# Designing a minibinder for a Pasteurellaceae transcriptional repressor

The target is a transcriptional repressor from Pasteurellaceae, possibly a single domain of it.

Target sequence: MRQAKTDLAEQIFSATDRLMAREGLNQLSMHKLAKEANVAAGTIYLYFKNKDELLEQFAHRVFSMFMATLEKDFDETKPFFEQYRQMWKNIWYFLQENPTILSNLKQYESLPNFKDICKNIKNCRWDLFCHQAQKAGLLAELSEDILV

Starting binder: SKEESLEEMRKILEDRGLPEDVIEEVMEAAKDFVEYLEENNDKSKRATAAAKFQDFITSITVEALGEGSPENNIEFFNKIGFIIIKLLLQ

Modelled complex:
């Protein structure tokens, strides 16, 4: 049995990506999102209090998708260059399979909490890789911002 | 702009100290990549082209740098990857 509650939230987030790609972030409304997600307008409010809360949770969902992508088939025991290549291979594969997300990349940085999410990422795969490479003397001492 | 991103790429190559003939080869491939993007709207094909372009830069610059271990240039390669994303988004 699928958990309909979790599936429905992802249905709404996928609709958010589609509408953002077509009309832009600033044109989104709860009514348009419910219509795009093929859910009753009242149903969307059971999940999200308002548009700001929806976009905040959507930003977390987008970030989680990128972090999970970086973890795919990752092997910490490989030389750092091989780890680098695996991470980029995963990014390109993800974008190839998710063209709507590719279309939205520029807009994600405009989400209300996206910069805060990026700043509070500790121990993500990217941060751990950069830390280990710096420790091994392979990177300069630079604070690394995530892509965006 | 596409022009700004291409200039950024050239500067990163120059700052790394690559031979001028290697830089010109990469920049010619970058212009071909940009032309491909302008002619093709399929997002999946565009992402595939980006991946292939990154592989080309990696191969030619690893050979030209001659340091024996490409790990010494991970920062450089990451900068290139982000520029390719910028080009893809324009």
């Amino acid at each position: 049995m699928r958990q309909a509650k979790t599936d429905l939230a992802e249905q709404i987030f996928s609709a958010t990506d589609r509408l953002m790609a077509r009309e832009g972030l600033n044109q989104l409304s709860m009514h348009k999102l419910a219509k795009e997600a093929n859910v009753a307008a009242g149903t969307i409010y059971l999940y999200f209090k308002n548009k700001d809360e929806l976009l905040e949770q959507f930003a977390h969902r987008v970030f989680s998708m990128f972090m999970a992508t970086l973890e795919k088939d990752f092997d910490e025991t490989k030389p750092f260059f091989e780890q680098y290549r695996q991470m980029w291979k995963n990014i390109w594969y993800f974008l190839q399979e998710n063209p709507t997300i590719l279309s939205n990349l520029k807009q994600y940085e405009s989400l209300p909490n996206f910069k805060d999410i990026c700043k509070n990422i500790k121990n993500c795969r990217w941060d751990l890789f950069c830390h280990q490479a710096q420790k091994a003397g392979l990177l300069a001492e630079l604070s690394e911002d995530i892509l965006v | 702009s596409k022009e700004e991103s291409l200039e950024e790429m050239r500067k990163i190559l120059e700052d790394r100290g690559l031979p001028e003939d290697v830089i010109e080869e990469v920049m010619e491939a970058a212009k071909d990549f940009v032309e491909y993007l302008e002619e093709n709207n399929d997002k999946s094909k565009r992402a595939t082209a980006a991946a292939k372009f990154q592989d080309f830069i990696t191969s030619i610059t690893v050979e030209a740098l001659g340091e024996g271990s490409p790990e010494n240039n991970i920062e450089f390669f990451n900068k290139i990857g982000f520029i390719i994303i910028k080009l893809l988004l324009q």

Every structure and binding outcome here was computed, and none was measured.

## 1. S44->L, E75->N, L89->E

For binding, these swaps were predicted to be strongly detrimental, and the variant could not be placed reliably. Binder S44 had hydrogen-bonded to the backbone of target Q96, which a leucine side chain cannot do. Binder L89 had rested against target L105, a greasy partner ill suited to glutamate. Either loss could have mattered, whereas binder E75 had only grazed the target.

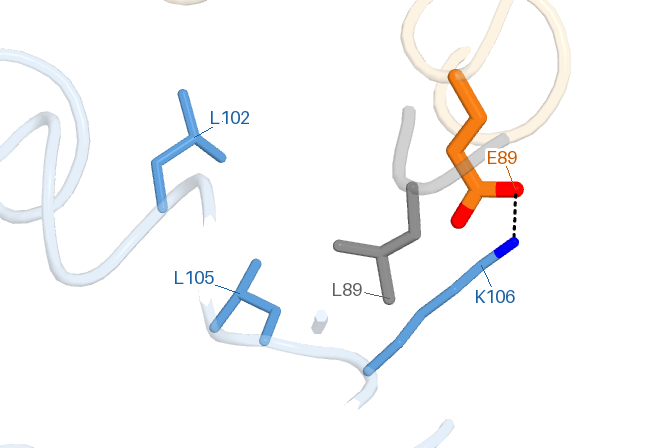
L89->E near target L102, L105 and K106, with the old side chain gray, the new one orange and target residues blue. In every panel, a dashed line is a polar contact in that particular model; a bond that most other predictions lack is treated as absent in the text.

## 2. A51->V, F77->R, N78->G

With these swaps, binding would probably be severely compromised. No credible complex emerged. Binder A51 had sat against target W92, F77 against target F81, and N78 against target Y84 while hydrogen-bonding to target W88. Added bulk, a new charge and a missing side chain could each have disturbed this aromatic surface.

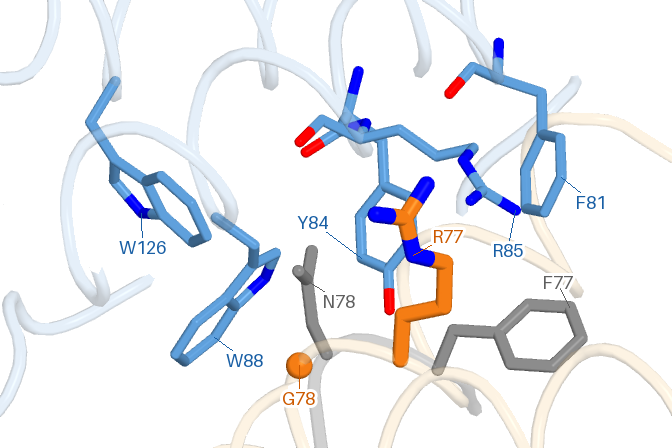
N78->G and F77->R, overlaid on the earlier pose, near target F81, Y84, W88 and W126.

## 3. E75->L, N78->S, L89->D

This trio seemed to hurt predicted binding, again leaving the pose uncertain. Serine may have been too short to keep binder N78's hydrogen bond to target W88, and aspartate replaced the leucine beside target L105 with a charge. Both positions had now changed in two losing variants, though never alone.

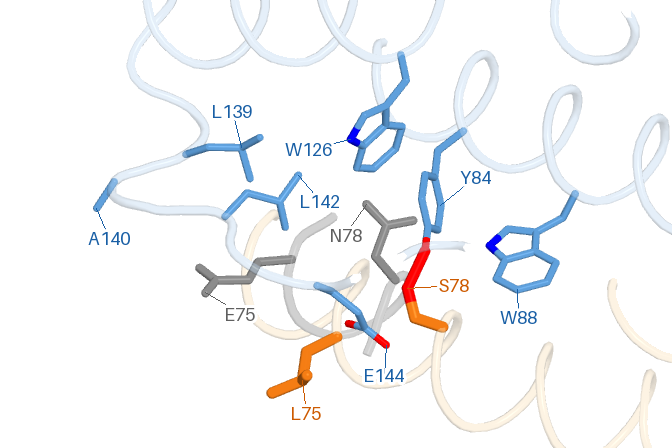
N78->S and E75->L near target Y84, W88, W126, L139 and A140.

## 4. E71->V, L88->I

The expected effect on affinity was strongly detrimental, with no dependable pose. Binder E71 had lain against target L138, and binder L88 against target W92 and L102. Both replacements branch near the backbone and suit helices less well, but valine, which also gave up length and charge, was the more drastic.

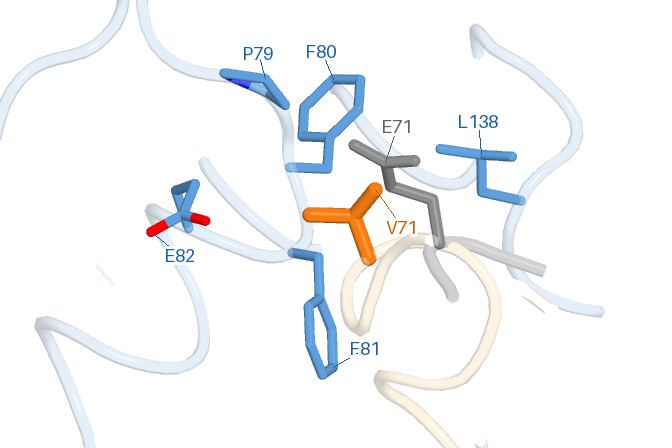
E71->V, overlaid on the earlier pose, near target P79, F80, F81 and L138.

## 5. S44->L, L88->Q

This variant was predicted to bind far less tightly than the working design, still the starting sequence, and found no convincing pose. It again removed binder S44's hydroxyl, and put a polar amide where leucine had met target W92 and L102. The two effects could not be separated.

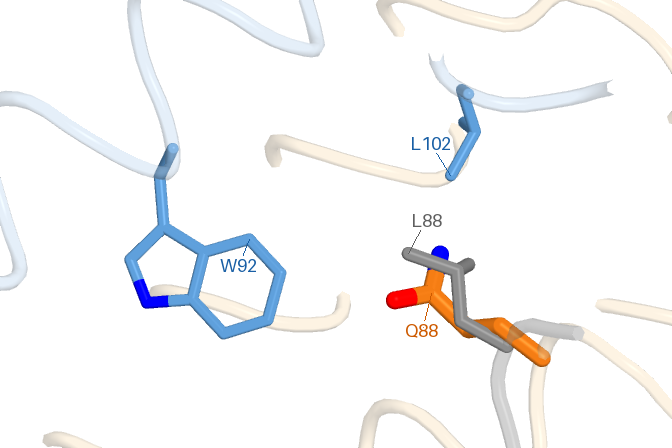
L88->Q, overlaid on the earlier pose, near target W92 and L102.

## 6. K43->Q, P70->A

With these swaps, the modelled binder engaged the target far more readily and became the working design. Its Q43 kept lysine's contacts with target P99 and L102 and added a hydrogen bond to target S103. Binder A70 touched target F81, where proline had made no lasting contact. Each end of the interface thus gained something, so the credit could not be divided.

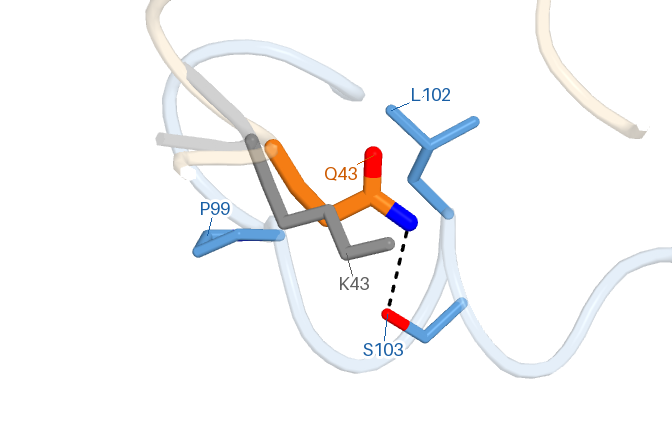
K43->Q beside target P99, L102 and S103.

## 7. L18->I, G81->H, K86->R

For predicted binding, this combination was neutral, and it was not kept. Binder positions 18 and 86 stayed off the interface. Where glycine had merely brushed target W88, binder H81 met target Y84, W88 and W92, hydrogen-bonding to Y84. However, binder Q54 lost its hold on target Y84 and W88, and binder E71 lost a hydrogen bond, perhaps cancelling the gain.

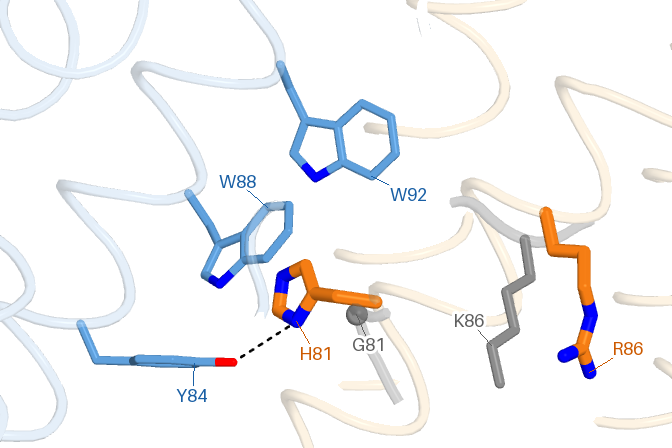
G81->H and K86->R, shown with target Y84, W88 and W92.

## 8. Q43->S, Q54->I, N78->Y

These swaps would probably compromise binding badly, and no reliable complex was obtained. All three replaced hydrogen-bonding amides: binder Q43 had bonded to target S103, Q54 to target Y84 and W92, and N78 to target W88. Serine was shorter, isoleucine nonpolar and tyrosine much bulkier, so each was a plausible culprit.

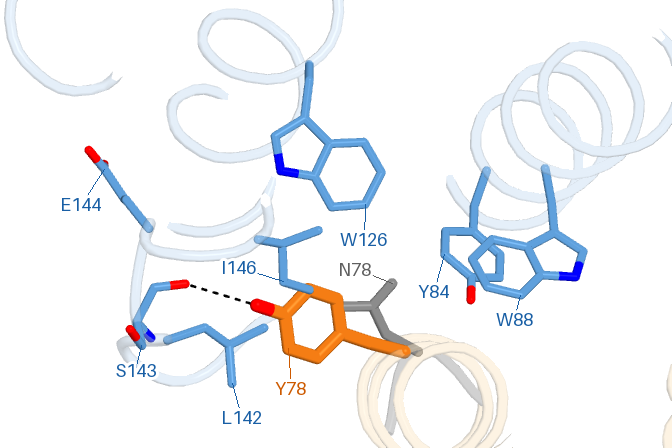
N78->Y near target Y84, W88, W126 and I146.

## 9. E71->D, G81->H, F82->M

This set seemed to help predicted binding and was carried forward. Binder H81 now hydrogen-bonded to both target Y84 and W88. The shorter binder D71 touched less than glutamate had, but kept target F80, L138 and a hydrogen bond to the backbone of target F81. Binder M82 retained target W88 while releasing I146 and V148. Since histidine had brought no net gain in variant 7, its neighbors may have helped it settle.

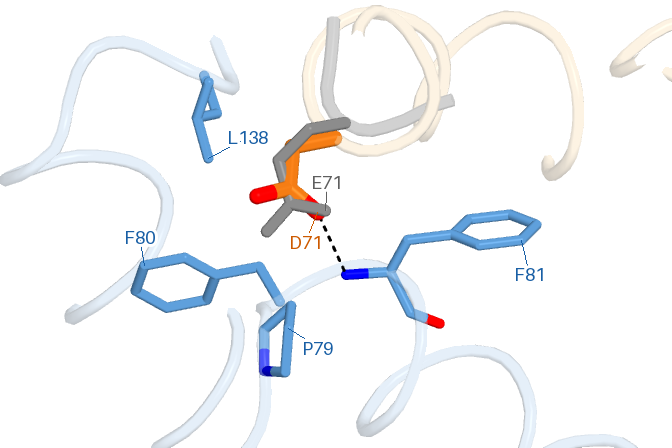
E71->D beside target P79, F80, F81 and L138.

## 10. Q43->N, E75->G

No real effect on affinity was expected from this pair, and the working design stayed. Binder N43 preserved glutamine's contacts, including the bond to target S103, and added one to the backbone of target P99. Binder G75 gave up glutamate's packing on target L139 and its bond to the backbone of target A140. Either both swaps mattered little or they offset each other.

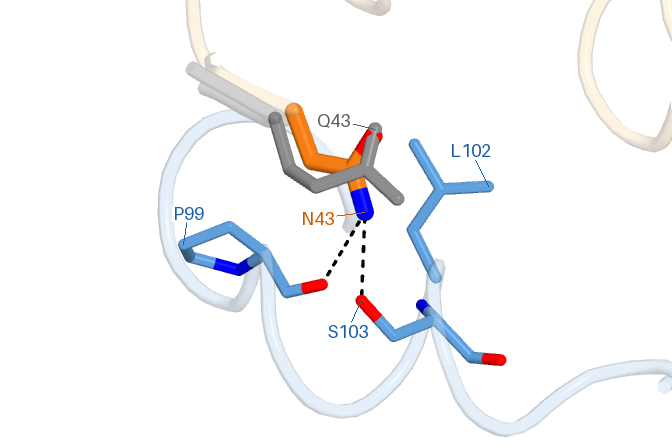
Q43->N beside target P99, L102 and S103.

## 11. Q54->W, A70->Q

This variant was predicted to bind less tightly than the working design. Binder W54 spread across target R85, W88, K89 and W92, but lost glutamine's hydrogen bond to W92. Binder Q70 still touched target F81. Meanwhile binder H81 parted from target Y84, and binder T58 from target F81, suggesting that the added bulk displaced useful contacts.

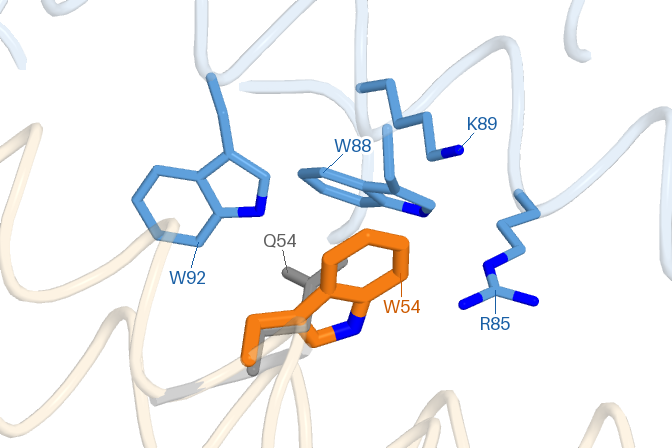
Q54->W against target R85, W88, K89 and W92.

## 12. A47->V, L88->E

With these swaps, the modelled binder engaged the target far less readily. Binder E88 lost leucine's contact with target W92 and left a carboxylate against target L102, probably a costly place for charge. Binder V47 added contacts with those same two residues, but binder S44 lost its bond to the backbone of target Q96, so crowding may have contributed.

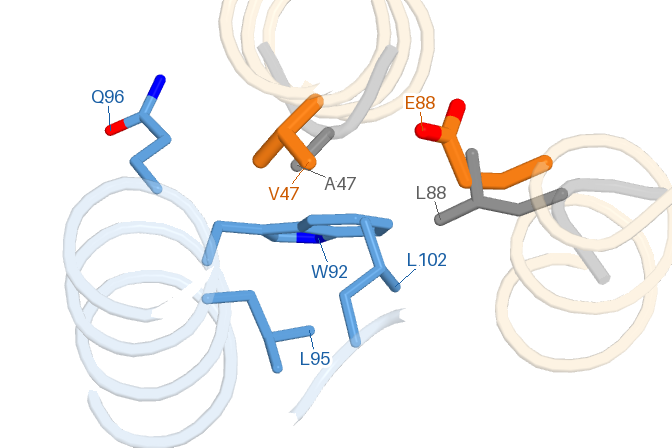
A47->V and L88->E among target W92, L95, Q96 and L102.

## 13. A47->T, D71->E

For binding, this pair was predicted to be detrimental. Binder E71 regained its broader contacts around target P79, F80 and F81, and binder T47 reached target W92. Yet binder Q43 and Q54 lost their hydrogen bonds to target S103 and W92, respectively. As in variant 12, a branched residue at 47 may have nudged the helix out of place.

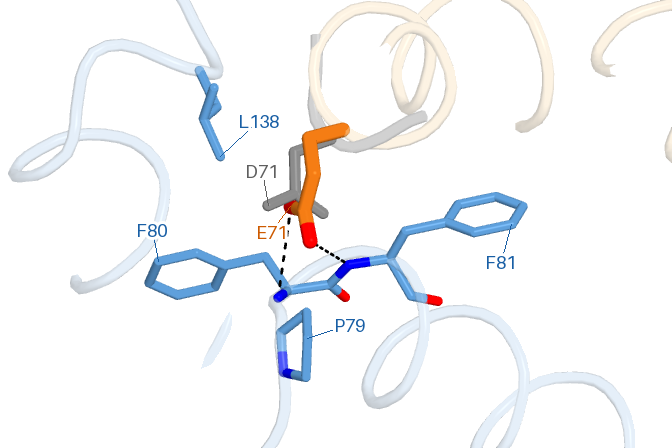
D71->E beside target P79, F80, F81 and L138.

## 14. V62->L, L88->I

With these swaps, binding would probably be improved, and both entered the working design. Binder L62 reached target F81, which the shorter valine had not steadily touched. Binder I88 kept leucine's partners, target W92 and L102, while binder A47 gained contact with W92. Isoleucine was evidently tolerated here, casting suspicion on E71->V in variant 4, although the background had changed.

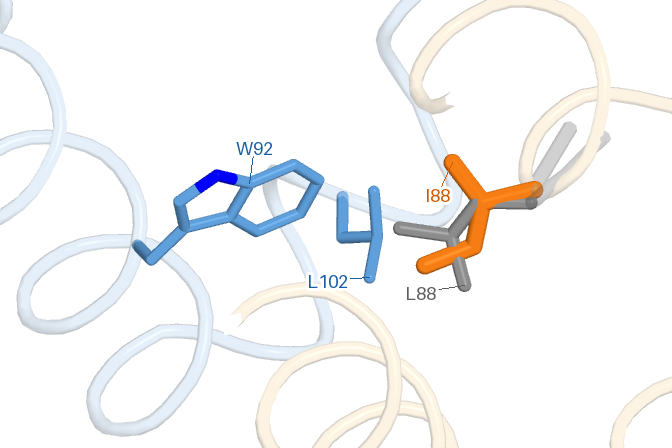
L88->I against target W92 and L102.

## 15. Q43->R, I88->H

This pair seemed to hurt predicted binding severely. Binder R43 kept only target P99, losing L102 and the hydrogen bond to S103. Binder H88 stayed on target W92 and bonded to Q96 but also left L102, and binder S44 lost its backbone bond to target Q96. The new polar contact apparently could not repay these losses.

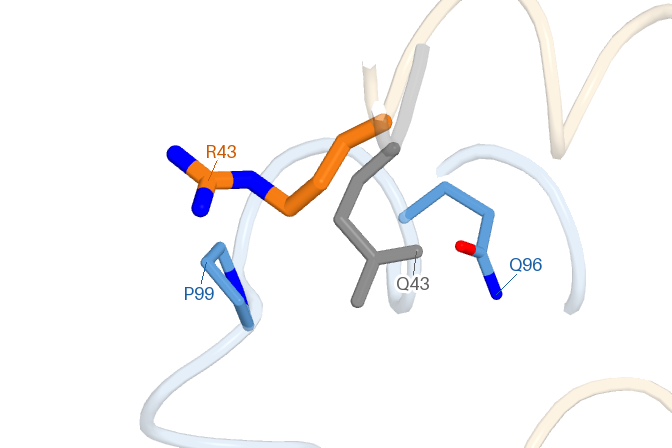
Q43->R near target Q96 and P99, with the old binder overlaid on the new pose.

## 16. T58->I, I88->L

Essentially no change in affinity was expected, and neither swap was kept. Binder I58 touched target F81 as threonine had, and L88 met target W92 and L102 as isoleucine had. Leucine and isoleucine looked interchangeable, hinting that V62->L drove the gain in variant 14.

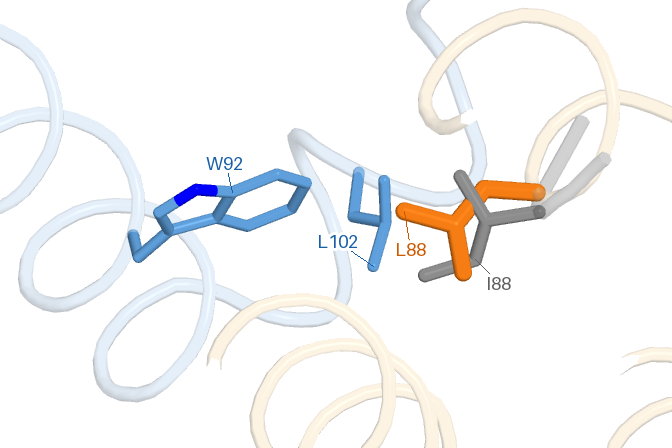
I88->L against target W92 and L102.

## What the predictions favor

Variant 14 was the best overall, with a confidently modelled interface and far better predicted binding than the start. It carried K43->Q, V62->L, P70->A, E71->D, G81->H, F82->M and L88->I.

Final binder: SKEESLEEMRKILEDRGLPEDVIEEVMEAAKDFVEYLEENNDQSKRATAAAKFQDFITSITLEALGEGSADNNIEFFNKIHMIIIKLILQ

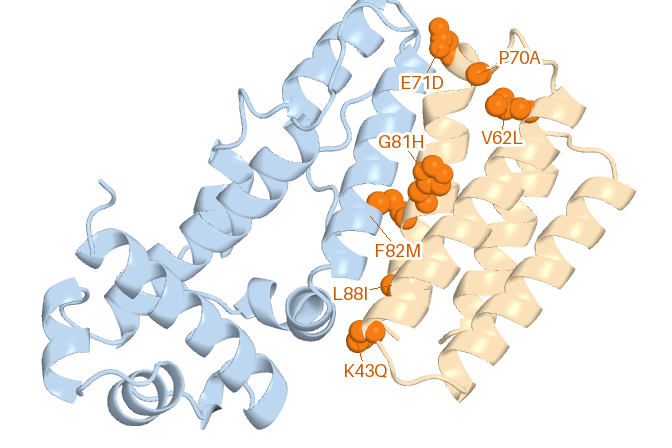
The final complex, with the target pale blue, the binder pale orange and side chains changed from the start as orange spheres.

The predictions favored covering the target's aromatic residues with nonpolar side chains from the binder's third and fourth helices. Target W92 took small alanines at binder 47, 50 and 51, isoleucines at 84 and 85, and leucine or isoleucine at 88. Target F81 was surrounded by binder T58, L62, A70, I74 and F77, while binder M82 met target W88 and binder L89 met target L105.

Around this packing, they favored well-placed hydrogen bonds: glutamine or asparagine at binder 43 for target S103, serine at 44 for the target Q96 backbone, glutamine at 54 for target W92, an acid at 71 for the target F80 and F81 backbone, and asparagine at 78 with histidine at 81 for target Y84 and W88.

They disfavored polar or charged residues at binder 88, acids at 89, branching at 47, and replacing S44, Q54 or N78, even when the replacement touched more of the target. Because no swap was tried alone, these preferences remain inferences from combinations.